An ABM domain-containing protein from bacteria poses a problem of mixed chemistry. At the site considered here, leucine, valine and phenylalanine side chains from helices and strands lie beside several arginines. Nonpolar groups gain from being shielded from water, whereas charged groups are costly to bury, and a binder has to accommodate both.

The target sequence is: MILVTGSAIARQDSIDEVRRLSLEHVQRSRAEPGCISHAVHVDCENPLKFVFIEQWADRAALLAHFAVPASRGFARALQALVSEPTTLEVYDAARMTGL

The starting design, a 70-residue minibinder, is: MKTETLEFEGKTFTFTYDEAKRRITVTHDGKRAAFVVLGDEVALLEAEIDVEDDPDLIEAMKEKAKELIR

Here is the predicted structure of the unmutated complex.
Amino acid sequence: MILVTGSAIARQDSIDEVRRLSLEHVQRSRAEPGCISHAVHVDCENPLKFVFIEQWADRAALLAHFAVPASRGFARALQALVSEPTTLEVYDAARMTGL
Amino acid sequence: MKTETLEFEGKTFTFTYDEAKRRITVTHDGKRAAFVVLGDEVALLEAEIDVEDDPDLIEAMKEKAKELIR
Repeated sequence: MILVTGSAIARQDSIDEVRRLSLEHVQRSRAEPGCISHAVHVDCENPLKFVFIEQWADRAALLAHFAVPASRGFARALQALVSEPTTLEVYDAARMTGL
Repeated sequence: MKTETLEFEGKTFTFTYDEAKRRITVTHDGKRAAFVVLGDEVALLEAEIDVEDDPDLIEAMKEKAKELIR
């Protein structure tokens, strides 16, 4: 399973557009093959910071997601709306068992 | 950190691989692009460089990025 964390820090005048585009992106991404979950959150300590938490079945699913034209369009549109470069971290992860 | 260059149609693109973040940053003429590294594969994440209009440049950049992670 692939865990992805990302962040986008909106300019103050771009908050509503970043929220709108982010919601469209995560909602569209949830229908993609191999998407386990895709959600966006606002950081409680920084209302300009949007945090993305994603789970993908495997690397192939995540690579296909990066190739989706609408996903690339979203990434490109964000560049004009953020105050600093977006971040992305990718992990090969497994759910712990043996509670 | 690992740094290399790509020469393409008279332009020089600088590739910097951050192994800890699994990310390759590409710069040219003050503009940037980024690849994410997934095992032995790379994917274009974002670009200020006008790569969307030049499929030969996209392919050349992907090939250079794959060399960096080997």

All structures and changes in binding described here are computed, and none has been checked by experiment. Each variant is built on and compared with the parent sequence, the best design up to that point. Mutations are always in the binder, and target residues are identified as such. The starting design has no reliably predicted position on the target.

The first variant changes Glu41 to Gly and Glu52 to Tyr, and predicted affinity decreases. The mutations remove acids from the fifth strand and first helix. Glycine generally suits strands poorly, but neither design docks convincingly, so no contact explains the result.

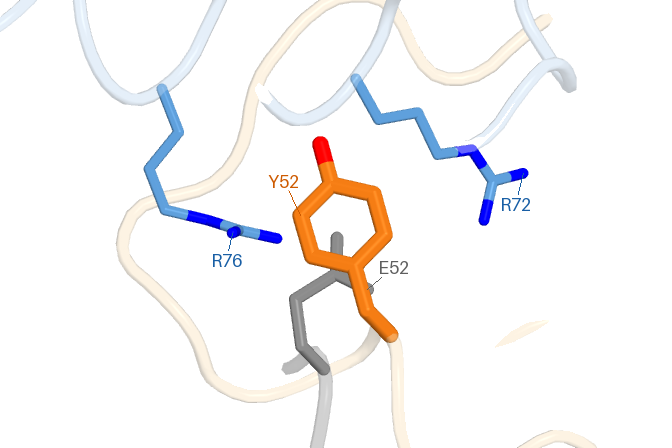
Glu52 to Tyr is shown with the old side chain in gray, the new one in orange, and target Arg72 and Arg76 in blue. Each close-up shows one of several predicted models, with close polar atoms joined by dashes; the description keeps to bonds found in a majority of the models.

Mutating Leu44 to Val and Glu46 to Ser is computed to be unfavorable. Both shorten side chains on the fifth strand, and the binder's placement remains too uncertain to interpret.

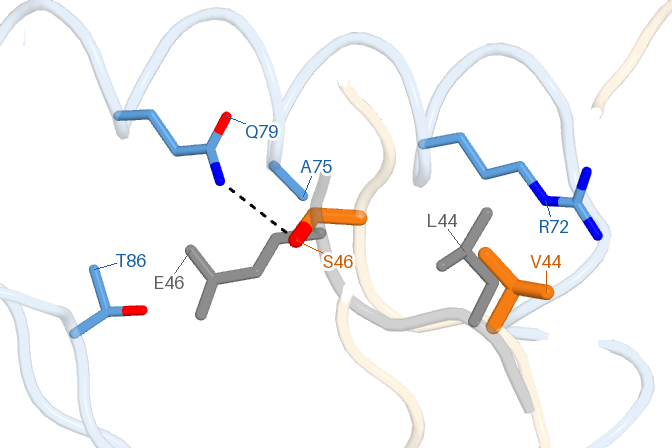
Glu46 to Ser and Leu44 to Val appear with target Arg72, Ala75, Gln79 and Thr86.

A variant combining Arg23 to Glu, Glu41 to Leu, Ala43 to Phe and Glu46 to Gln is predicted to bind worse. It reverses a charge on the third strand and makes the fifth more hydrophobic, without producing a defined complex.

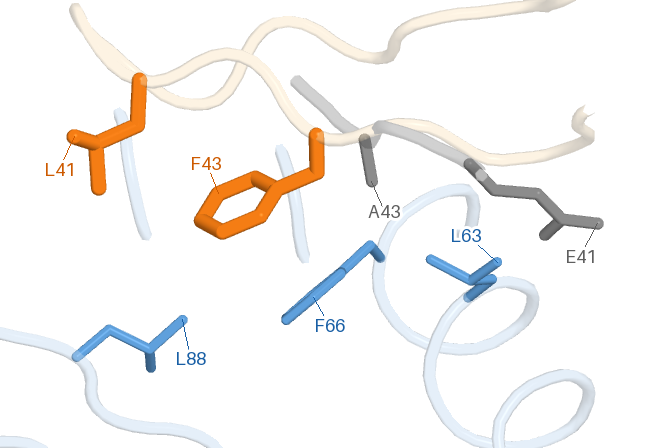
Ala43 to Phe and Glu41 to Leu are drawn with target Leu63, Phe66 and Leu88.

Changing Val36 to Met and Val42 to Tyr is predicted to weaken binding. These larger side chains on the fourth and fifth strands leave the binding mode unresolved, and the starting design remains the parent sequence.

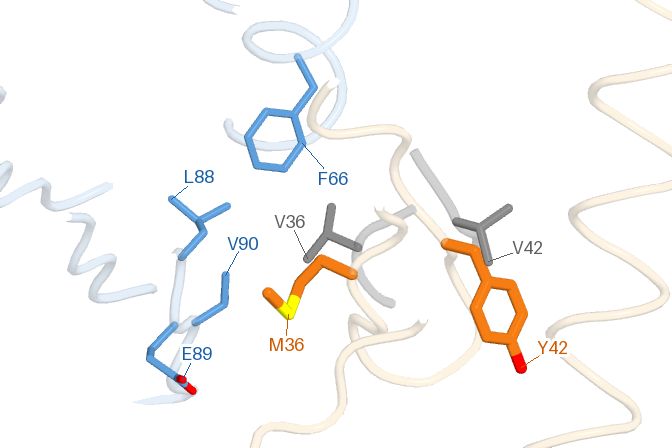
Val36 to Met and Val42 to Tyr are shown with target Phe66, Leu88, Glu89 and Val90.

With Glu46 to Trp and Glu48 to Tyr, predicted affinity increases greatly, and a well-defined complex emerges. Trp46, on the fifth strand, rests against target Ala75, Arg76 and Gln79. Tyr48, in the following loop, contacts target Arg76 and Gln79 and hydrogen bonds to that arginine's backbone. Acids might seem the natural partners for an arginine-bearing helix, but arginine and glutamine also offer methylene groups and flat ends, which the rings probably exploit. Both mutations enter the parent sequence, their separate contributions unknown.

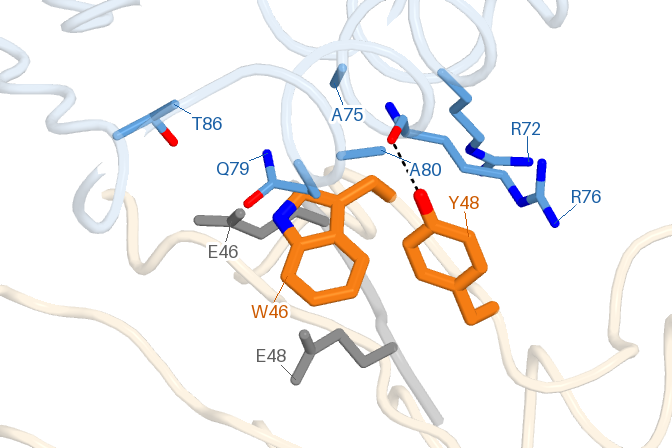
Glu46 to Trp and Glu48 to Tyr appear with target residues including Ala75, Arg76 and Gln79.

When Leu45 is changed to Tyr and Glu52 to Tyr, the modelled interface deteriorates sharply. In the parent sequence, Leu45 on the fifth strand lies against target Phe66 and Ala75, while Glu52 forms a salt bridge with target Arg72. The variant cannot be placed reliably, perhaps because it brings a hydroxyl into a nonpolar contact, removes the ion pair, or both.

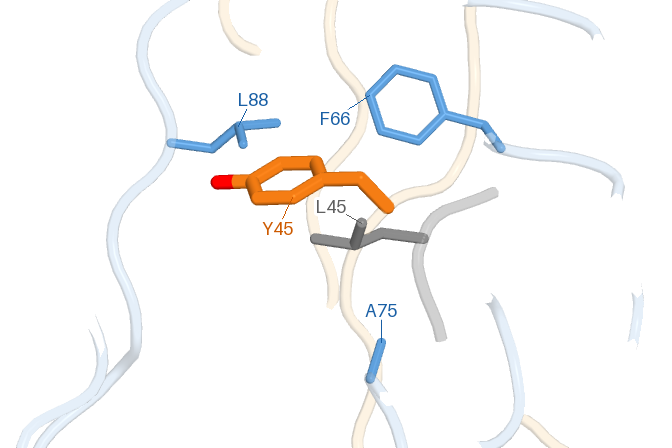
Leu45 to Tyr is drawn with target Phe66, Ala75 and Leu88.

The pair Arg23 to Tyr and Tyr48 to Asn is computed to be strongly unfavorable. Position 23 only grazes the target in either form. Asn48 still touches target Arg76 but loses the hydrogen bond and the contact with target Gln79. The backbone hydrogen bond from binder Ala47 to target Arg76 also disappears, as does packing of binder Leu38 and Leu45 against target Phe66 and Ala75, respectively. This suggests a loosening across the interface.

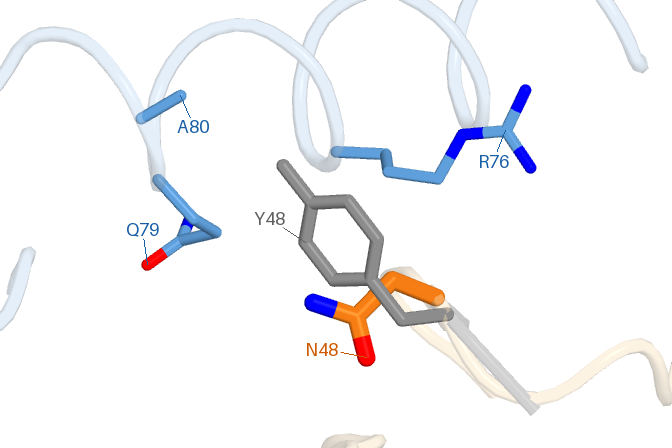
Tyr48 to Asn is shown with target Arg76, Gln79 and Ala80.

Together, Glu9 to Arg, His28 to Ser, Trp46 to Gln and Tyr48 to Glu are predicted to weaken binding greatly. Positions 9 and 28, in a loop and the third strand, have no persistent target contact in the parent sequence. The complex loses its definition, most plausibly because both rings that cover target Arg76 and Gln79 are gone.

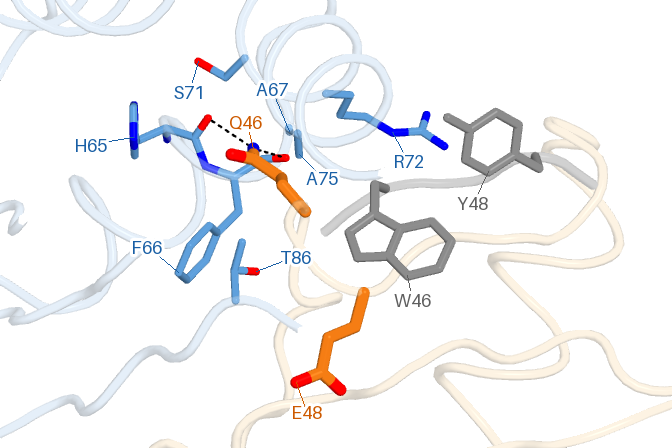
Trp46 to Gln and Tyr48 to Glu appear with target residues including Phe66, Arg72 and Ala75.

The variant carrying Val36 to Phe and Leu44 to Arg is predicted to bind far worse. In the parent sequence, Val36 meets target Phe66, and Leu44 lies along target Arg72 and hydrogen bonds to it through the binder backbone. No dependable arrangement survives. Crowding by the new ring and repulsion between arginines are both possible causes.

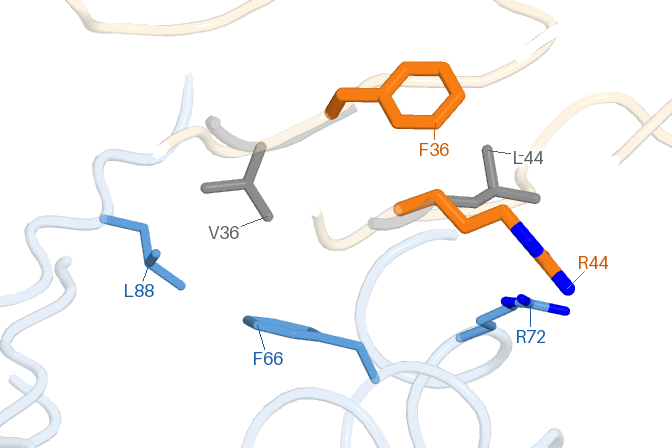
Leu44 to Arg and Val36 to Phe are overlaid on the earlier design's pose, with target Phe66, Arg72 and Leu88.

Mutating Ala34 to Gln and Ile58 to Arg is computed to be favorable. Position 34, on the fourth strand, makes no lasting contact before or after. On the second helix, Arg58 replaces a residue with no stable contact and puts a like charge near target Arg72. Binder Leu38 also loses touch with target Leu62, and binder Leu45 with target Ala75. These contacts do not explain the gain, but both mutations are carried forward.

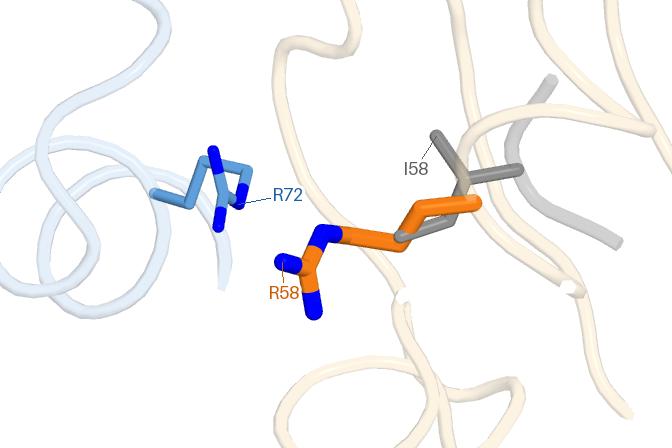
Ile58 to Arg is drawn with target Arg72.

With Arg23 to Ala, Thr25 to Val, Leu38 to Phe and Leu68 to Val, the modelled interface improves. On the fourth strand, Phe38 keeps the leucine's contacts with target Leu63, Phe66 and Val90 and adds target Leu62. Fuller coverage of this nonpolar patch is a likely contributor, since the other three new residues make no sustained contact, although its effect is not isolated. Binder Val36 and Leu45 now reach target Leu88, and binder Glu52 packs against target Arg72, while binder Tyr48 gives up its hydrogen bond and packing. All four mutations join the parent sequence.

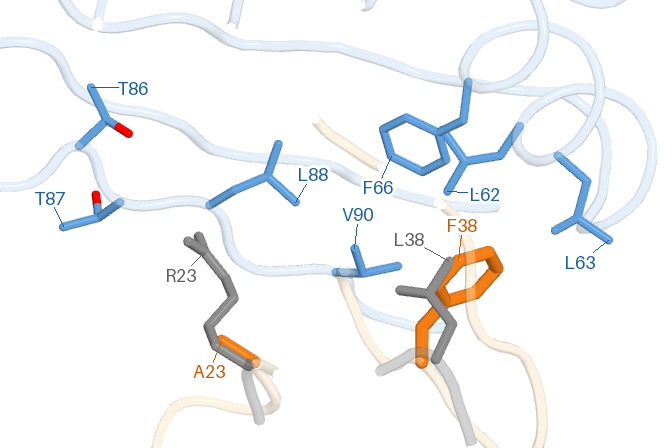
Leu38 to Phe and Arg23 to Ala are shown with target residues including Leu62, Leu63, Phe66, Leu88 and Val90.

On changing Ala47 to Tyr and Arg58 to Glu, predicted affinity decreases steeply. Glu58 turns a like-charge approach into a salt bridge with target Arg72. However, Tyr47 on the fifth strand loses the backbone hydrogen bond to target Arg76, and binder Val36, Glu41 and Leu44 shed packing contacts. These losses apparently outweigh both the ion pair and a new contact between binder Phe38 and target Arg59.

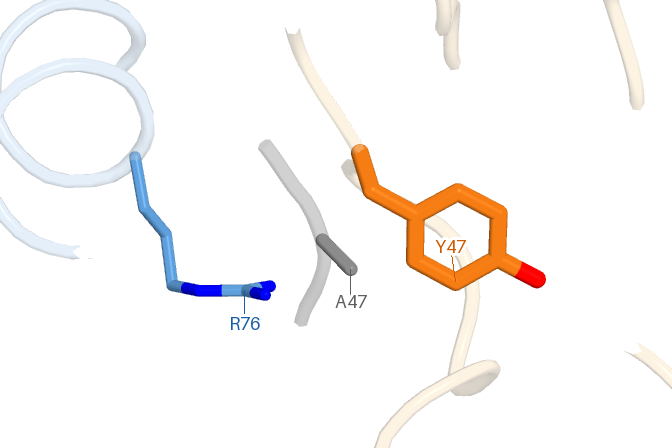
Ala47 to Tyr appears with target Arg76.

Leu45 to Phe with Ile49 to Met leaves predicted affinity essentially unchanged. Phe45 retains target Phe66 and Leu88 as partners and adds target Ala75, while position 49 on the first helix merely brushes target Arg76 either way. The larger nonpolar ring seems tolerated, but neither mutation is kept.

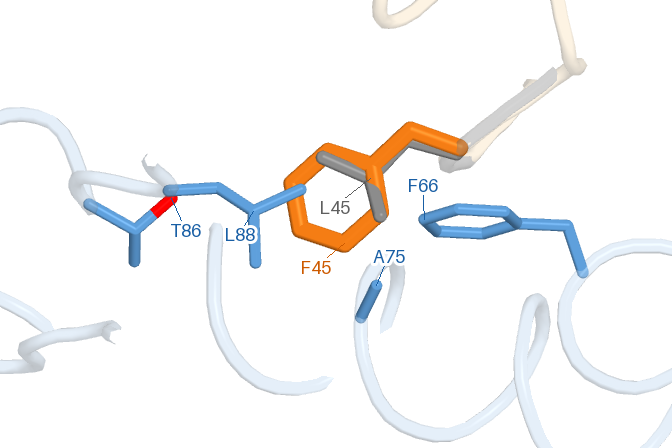
Leu45 to Phe is drawn with target Phe66, Ala75, Thr86 and Leu88.

Changing Val42 to Thr and Arg58 to Val is predicted to weaken binding markedly. Position 42 stays at the fringe of target Leu63, and Val58 removes the like charge near target Arg72. The cost may be indirect: binder Trp46 and Ala47 lose their respective packing and hydrogen bond with target Arg76, and binder Glu52 no longer packs against target Arg72.

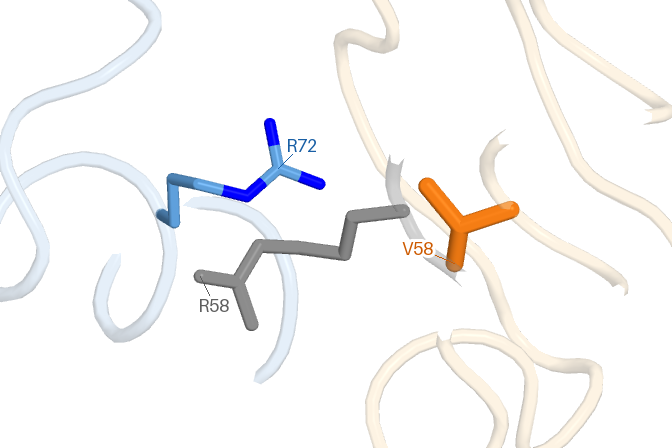
Arg58 to Val is shown with target Arg72.

The combination of Ala47 to Val and Tyr48 to Trp is computed to be highly unfavorable. Val47 preserves the backbone hydrogen bond to target Arg76, and either ring at position 48 only skims that residue. The contacts offer no explanation for so large a loss.

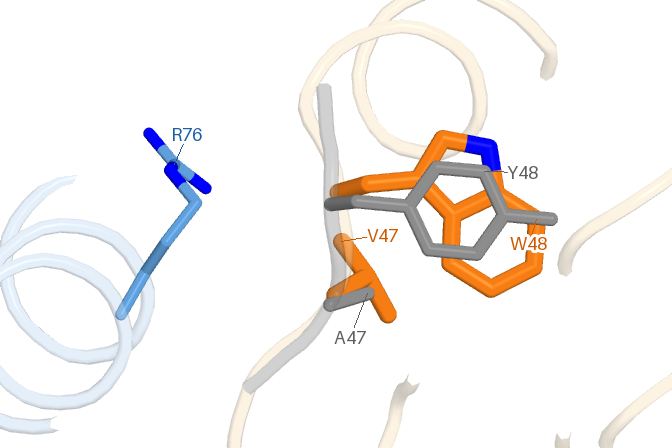
Ala47 to Val and Tyr48 to Trp appear with target Arg76.

With Lys21 to Ser, Leu44 to Ile, Ala47 to Asn and Glu52 to Asp, the modelled interface deteriorates severely. Lys21, in a loop, has no regular target partner, but the other three engage target Arg72 or Arg76 in the parent sequence, and Glu52 forms salt bridges with both. A shorter acid might fail to reach them, although the variant's placement is too uncertain to tell.

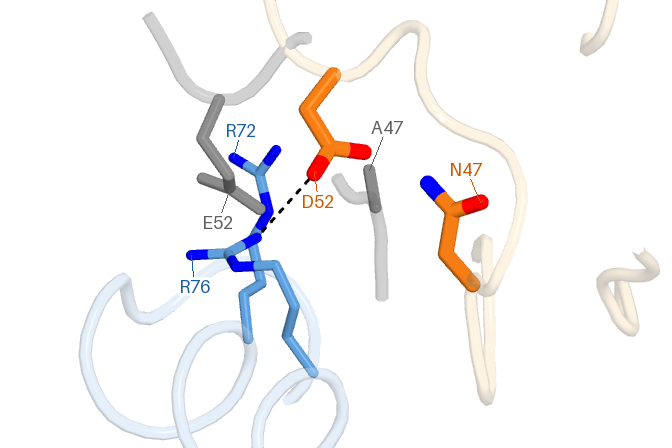
Glu52 to Asp and Ala47 to Asn are drawn with target Arg72 and Arg76.

The best design overall carries Ala23, Val25, Gln34, Phe38, Trp46, Tyr48, Arg58 and Val68, and is predicted to bind far better than the starting design, through a confidently modelled interface.

Its sequence is: MKTETLEFEGKTFTFTYDEAKRAIVVTHDGKRAQFVVFGDEVALLWAYIDVEDDPDLREAMKEKAKEVIR

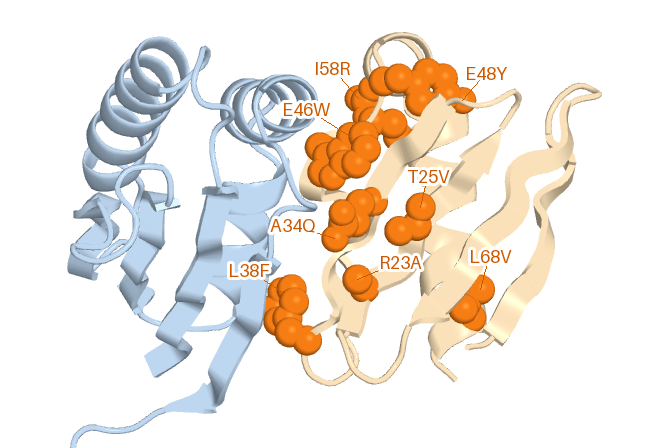
The whole final complex shows the target in pale blue and the binder in pale orange, with side chains that differ from the start as orange spheres.

For this target, the predictions favor a binder whose strands cover the nonpolar patch formed by target Leu62, Leu63, Phe66, Leu88 and Val90. Binder Val36, Phe38, Ala43 and Leu45 all converge on target Phe66, and phenylalanine appears acceptable at binder position 45. The predictions also favor a large aromatic residue at binder position 46, lying across target Ala75, Arg76 and Gln79. Binder Tyr48 is worth retaining despite its faint final contact, since every variant that replaces it is predicted to bind far worse.

Around the target's arginines, the favored arrangement has binder Leu44 against target Arg72 and a small binder Ala47 with its backbone bonded to target Arg76. Binder Glu52 pairs with both arginines, and binder Asp40 with target Arg59. The predictions disfavor variants that enlarge binder residue 47, replace binder Glu52, or introduce Tyr45 or the pair Phe36 and Arg44, though each of these changes is seen only alongside others. Charge matching alone is a poor guide here, and a new salt bridge is not expected to help if it comes with the loss of packing and backbone hydrogen bonding.